A minibinder for an HTH arsR-type domain-containing protein

Our target was an HTH arsR-type domain-containing protein, with this sequence: MYDNDDLTRILAATSDPVRLEIIFLLDHGDKMNVGQISSHFRLSRPAISHHLKVLKDAGVVRSEKSGQEIFYWLNFERVVLALRALADKIERNYLPYKTRE

The binder started from this sequence: MSEKEWFEELLKVAKELLEVAEELEEMPFEISKKLRAKFQRIAIKFLGLPEFDEEALKKIKKDVEDLKKEIEEVKKKNQ

Predicted structure:
């Protein structure tokens, strides 16, 4: 159905239950470091950091280094861009004008 | 449901979610942040929707309608 590289990356990154819970945790709008995030799970800090790296590489979260800490927050605009890309793809690939050949 | 009908419904829902996103961005962040969370959860489920899974699409449509009602309720309280 989808063939945009960004969309594929978002779908892969969000298919894991732990990563979805991280997204929900970050949805309060506050920036959180790994320690704050990991305190909500019974997973190691390296495991949480790995999940955050996957989300960051997909553009689902952003990060910023402040002092010795790395803080994470949701990239709301990325999800909106993915929805727009999907809408464009559907109109281009699956509307009558495109399929008239 | 035909393939064309499926993608027409997907397009309709995608556009609806985009309208909701615009509405949420216009609201003050402190009152919209929980609604943005619900939006992101719904949008991610929608983007990961299995092809031709009509039951899953129906649930997503319901979630979108419920979110729209919540947005209106929050707007009323903050006027």
């Amino acid at each position: 159905m989808y063939d945009n590289d960004d969309l594929t990356r978002i779908l892969a990154a969000t298919s894991d239950p732990v990563r979805l819970e991280i997204i929900f945790l970050l949805d309060h709008g506050d920036k959180m470091n790994v320690g704050q995030i990991s305190s909500h799970f019974r997973l190691s800090r390296p495991a949480i950091s790995h999940h955050l790296k996957v989300l960051k590489d997909a553009g689902v979260v952003r990060s910023e280094k402040s002092g010795q800490e790395i803080f994470y927050w949701l990239n709301f605009e990325r999800v909106v861009l993915a929805l727009r890309a999907l809408a464009d793809k559907i109109e281009r690939n699956y509307l009558p004008y495109k399929t008239r050949e | 449901m035909s393939e064309k009908e499926w993608f027409e419904e997907l397009l309709k829902v995608a556009k609806e979610l985009l309208e909701v996103a615009e509405e949420l961005e216009e609201m003050p962040f402190e009152i919209s942040k929980k609604l943005r969370a619900k939006f992101q959860r719904i949008a991610i489920k929608f983007l990961g929707l299995p092809e031709f899974d009509e039951e899953a699409l129906k649930k997503i449509k319901k979630d979108v309608e419920d979110l729209k009602k919540e947005i209106e309720e929050v707007k009323k309280k903050n006027q």

Every structure and outcome that follows is a computed prediction, and none was measured in an experiment.

We began with I31D/R36E, both in the binder's second helix. When this pair was modeled, the stability of the complex was essentially unaffected. Position 31 made no lasting contact with the target as either isoleucine or aspartate. At position 36, arginine lay against target F76, and so did glutamate, which suggested that this contact depended little on charge. The starting design remained the incumbent, our best so far.

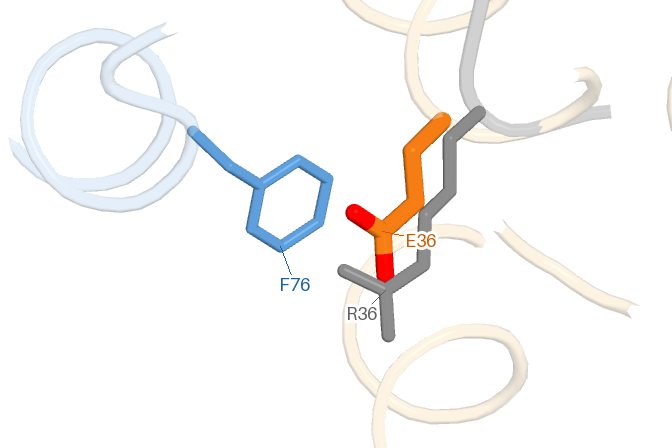
R36E beside target F76, with the old side chain in gray, the new one in orange and the target in blue. Throughout, dashed lines are the polar contacts of just the one model drawn; the discussion ignores those that don't recur across predictions.

Next came A14L, in the first helix: no predicted change in binding. The alanine had only grazed target A87, whereas leucine reached L83, L86 and A87 along a target helix. Binder L11 also picked up target I90, but binder L17 and F46 lost target L83, and binder L47 lost target A82. The gains and losses may have canceled, and the mutation was set aside.

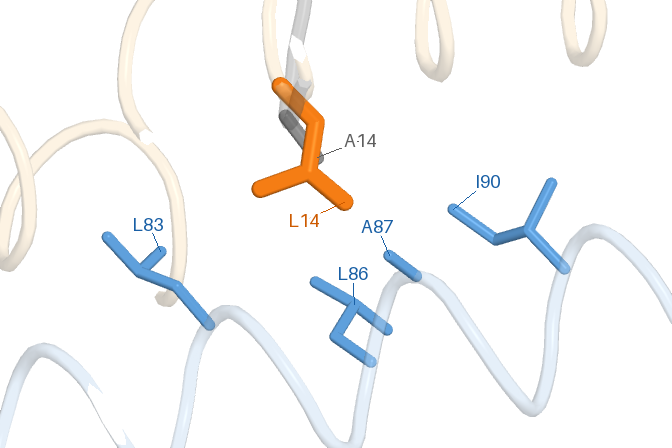
A14L with target L83, L86, A87 and I90.

With L11M, predicted binding came out about equal to the incumbent's. The leucine, on the first helix, had rested on target A87 and E91. The longer, more flexible methionine kept both and added target I90 and L95. Elsewhere, binder Q40 gained target V79, while the salt bridge from binder K15 to target E91 disappeared. Touching more of the target brought no net benefit here, so the leucine stayed.

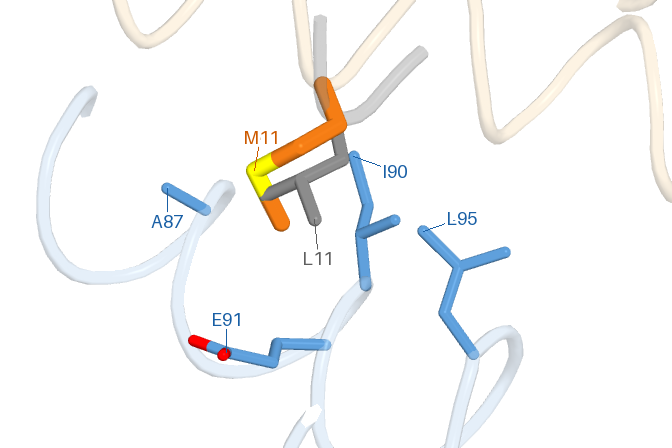
L11M among target A87, I90, E91 and L95.

The predicted effect of F29Y/Q40S, in the second helix, was stronger binding. Neither ring at position 29 had a stable contact with the target. At position 40, glutamine had touched target L74 and F76, and serine retained only L74. A smaller side chain may have let the helix settle more comfortably, but the contacts alone did not explain the gain, and neither mutation was tried separately. Both were carried forward in the new incumbent.

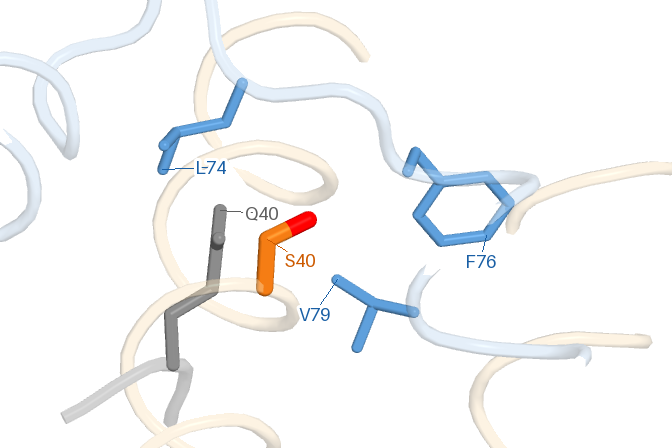
Q40S near target L74, F76 and V79.

When F7I/E25V was modeled on that background, the complex was about as stable as before. These positions lay toward opposite ends of the first helix. Phenylalanine 7 had touched target I90 and Y94, and isoleucine kept just Y94, while valine 25 met target F76 as the glutamate had. Binder L11 took over from L10 against target I90, and binder K4 reached target Y94, perhaps making up for the missing ring. Neither mutation was kept.

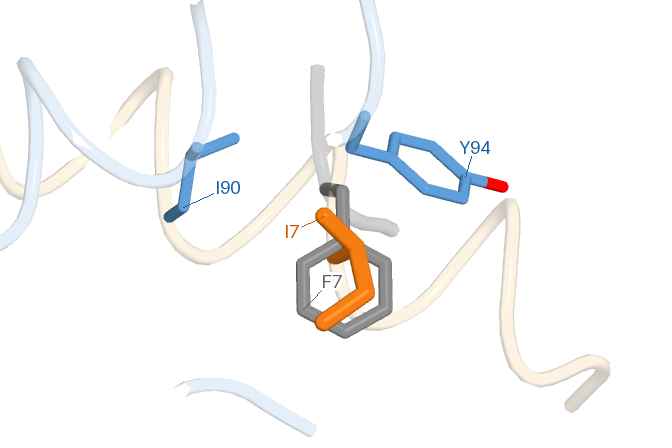
F7I next to target I90 and Y94.

Then A14L returned, now alongside F29Y/Q40S: a better predicted binder. Once again, leucine replaced a glancing contact with target A87 by packing against L83, L86 and A87. This time binder L17 and L47 kept their contacts, although binder F39 lost target V80 and F46 lost target L83. Binder E25 gained a salt bridge to target R84, binder L11 met target I90, and the backbones of binder K38 and target D27 formed a hydrogen bond. The value of filling this hydrophobic patch apparently depended on the rest of the binder. A14L joined the incumbent.

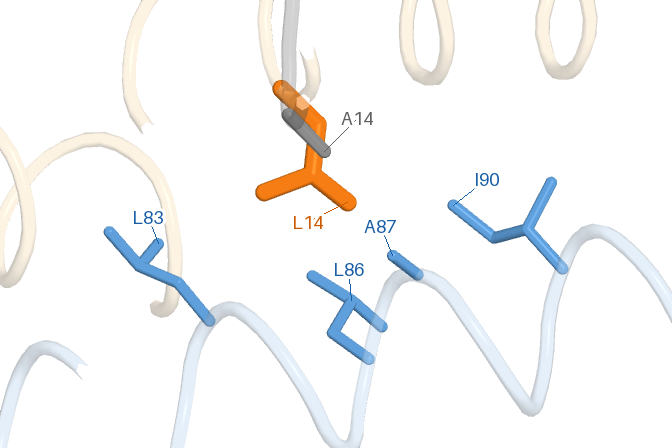
A14L facing target L83, L86, A87 and I90.

With L24I/I44K, computed binding came out far weaker than the incumbent's. Position 24 touched target F76 either way. In the second helix, isoleucine 44 had nestled against target T14, I23 and V79. Lysine kept I23, gave up the other two, and instead met target F24 and formed a salt bridge with D27. The bridge to target R84 also shifted from binder E25 to E22. Putting a charge into a largely nonpolar site seemed the likelier culprit, though the two mutations were never separated. Both were dropped.

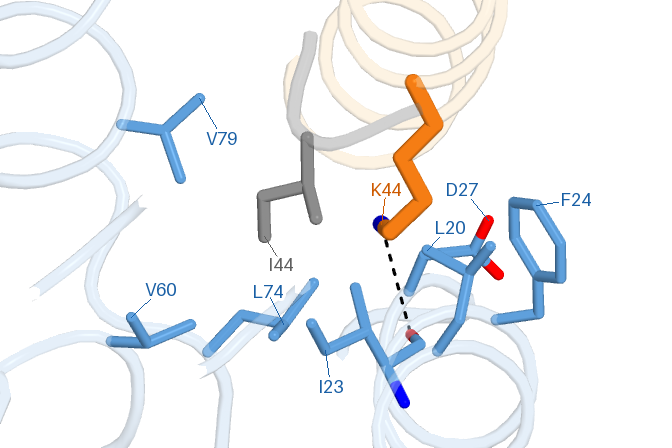
I44K with target L20, I23, F24, D27, V60, L74 and V79.

The expected effect of R36E, this time on its own, was neither stronger nor weaker binding. Glutamate again took arginine's place against target F76, and farther away binder K4 gained target Y97. Both side chains have a hydrocarbon stem below the charged tip, and that stem may have been all the ring needed. The incumbent kept its arginine.

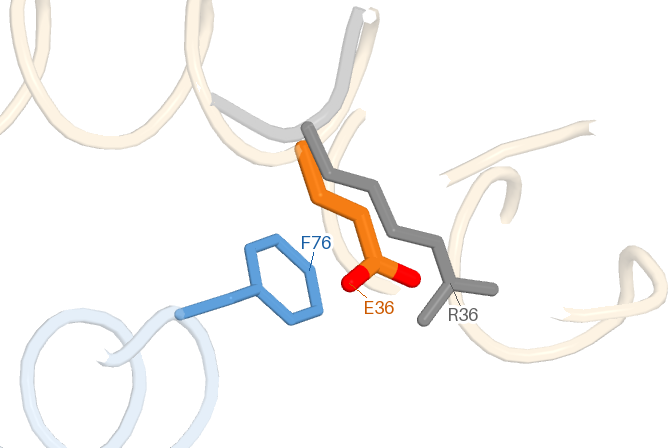
R36E and the ring of target F76.

When L11F was modeled, the complex was neither stabilized nor destabilized to any clear degree. In this incumbent, binder L11 touched target I90, and phenylalanine extended the contact to target E91 and L95. As with methionine earlier, the wider reach made little difference, so the position appeared to accept several hydrophobic shapes. Leucine was retained.

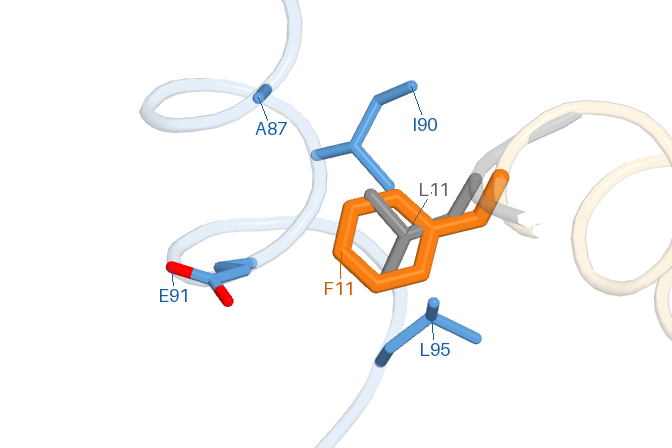
L11F alongside target A87, I90, E91 and L95.

The next variant was K15R/L47V: no appreciable change in predicted binding. Arginine preserved both the positive charge at position 15 and its salt bridge to target E91. On the second helix, leucine 47 had lain against target A82, L83 and L86, while the shorter valine touched the target's own L11 instead. Exchanging one hydrophobic contact for another may explain why this was tolerated. The incumbent stood.

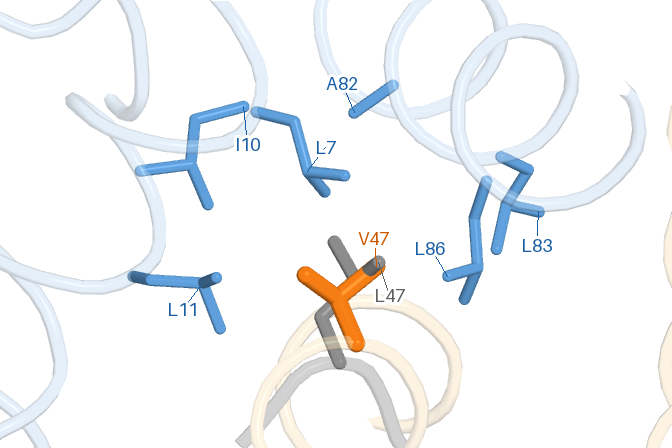
L47V amid target L7, I10, L11, A82, L83 and L86.

With F46I, modeled binding came out weaker than the incumbent's. The phenylalanine had leaned on target L86 from the second helix, but isoleucine only brushed target L83. Binder L14 also lost target L83, binder L11 lost target I90, and the salt bridge from binder E25 to target R84 broke. New contacts with target V80 and L95 evidently did not compensate. The ring may have supported the surrounding packing in a way that a shorter, branched side chain could not, and it stayed.

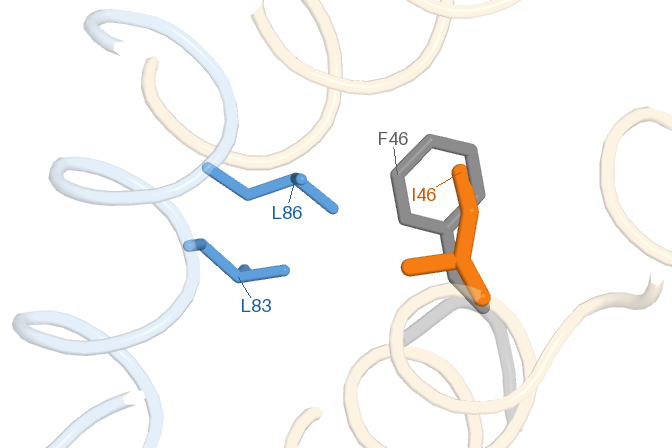
F46I opposite target L83 and L86.

The computed effect of L47E was much weaker binding. Of the leucine's partners on the target, A82, L83 and L86, glutamate held only L83, and the salt bridge between binder E25 and target R84 was lost too. Taking a carboxylate out of water is costly when nothing nearby balances its charge. Since valine had been tolerated here, the trouble was probably the charge more than the loss of leucine's exact shape. The variant was discarded.

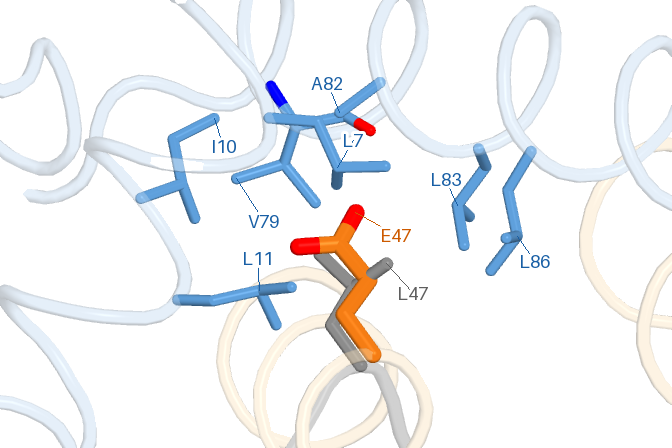
L47E with target L7, I10, L11, V79, A82, L83 and L86.

When A37Y was modeled, the complex was greatly destabilized. Alanine 37, in the second helix, sat against target D27, where a target helix gave way to a loop. Tyrosine touched D27 and reached G29 in that loop, but the backbone hydrogen bond between binder K38 and target D27 vanished, as did the contact of binder L17 with target L83. The bulky ring plausibly held the two backbones apart. The alanine remained.

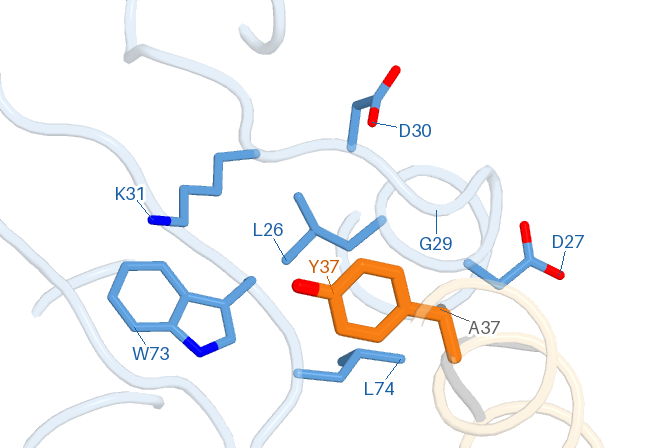
A37Y near target L26, D27, G29, D30, K31, W73 and L74.

Then came K45V, also in the second helix: a far better predicted binder. Lysine had hardly made contact with target F24, whereas valine packed against it, and nearby binder L47 gained target L7. A compact, nonpolar side chain presumably suited the aromatic surface better than a long, flexible, charged one, even though valine is generally less at home in a helix. This variant became the incumbent.

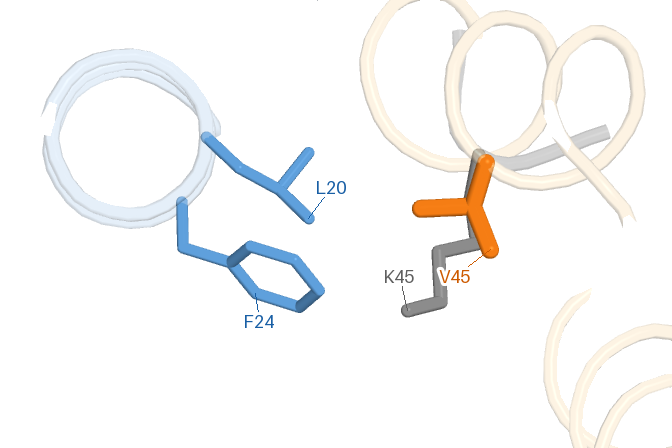
K45V beside target L20 and F24.

With F46Y, predicted binding came out about level with that new incumbent. Here the phenylalanine only skimmed target L83 and L86. Tyrosine sat more firmly on L83, while binder L47 lost target L7. Set beside the isoleucine result, this suggested that an aromatic ring was useful at position 46 and that an added hydroxyl mattered little. The mutation was not adopted.

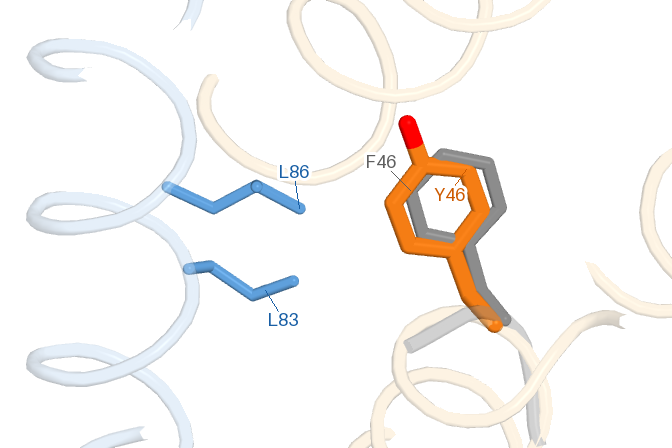
F46Y next to target L83 and L86.

The expected effect of A37V was far weaker binding. Valine kept alanine's contact with target D27 and added target G29 and L74. Yet the backbone hydrogen bond from binder K38 to target D27 was lost again, and binder L47 let go of target L7. Two very different replacements had now disrupted the same bond, which suggested that even a modest increase in bulk was too much at this spot. Alanine was kept.

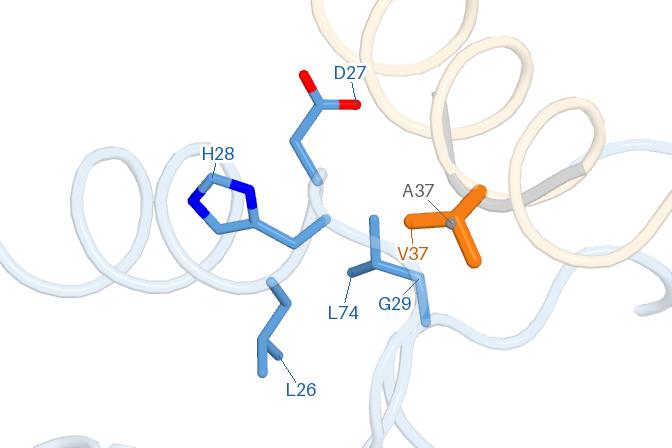
A37V with target L26, D27, H28, G29 and L74.

The best design overall therefore carried A14L/F29Y/Q40S/K45V, and it was predicted to bind far better than the starting design, with a confidently modeled interface. Its sequence was: MSEKEWFEELLKVLKELLEVAEELEEMPYEISKKLRAKFSRIAIVFLGLPEFDEEALKKIKKDVEDLKKEIEEVKKKNQ

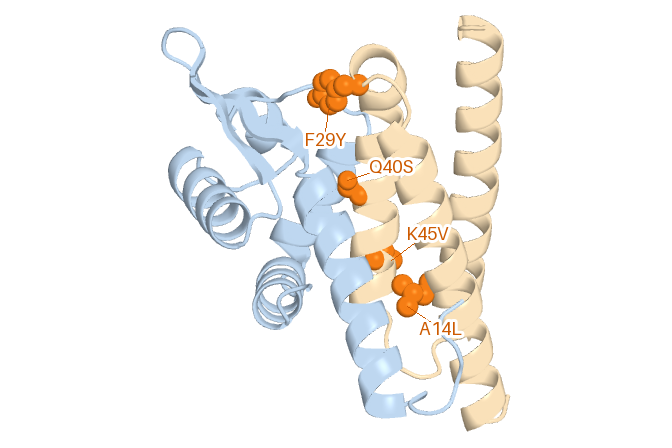
The whole final complex, with the target in pale blue, the binder in pale orange and the side chains of A14L/F29Y/Q40S/K45V as orange spheres.

So what did this target want from a binder? The predictions favored a broad hydrophobic face spread over two helices. Binder L14, L17, L18, F39, A43 and L47 gathered around target L83, while binder F7 and L11 covered target Y94 and I90. Binder I44 sat against target T14, I23 and V79, and binder V45 against target F24. The clearest gains came from valine at 45 and leucine at 14, the latter only once F29Y/Q40S was present. An aromatic ring was favored at 46, and a nonpolar side chain at 47 and probably at 44.

Around that face, binder E25, R36 and R41 formed salt bridges with target R84, E77 and D27, respectively, although 25 and 36 tolerated substitution in earlier incumbents and 41 was never varied. Near target D27 and L74, the predictions favored small residues: alanine at 37, and possibly serine at 40. They offered no reward for a longer reach at 11, and they argued against charge in the nonpolar sites at 47 and probably 44, against trading the ring at 46 for isoleucine, and against added bulk at 37, where the two backbones came close enough to share a hydrogen bond.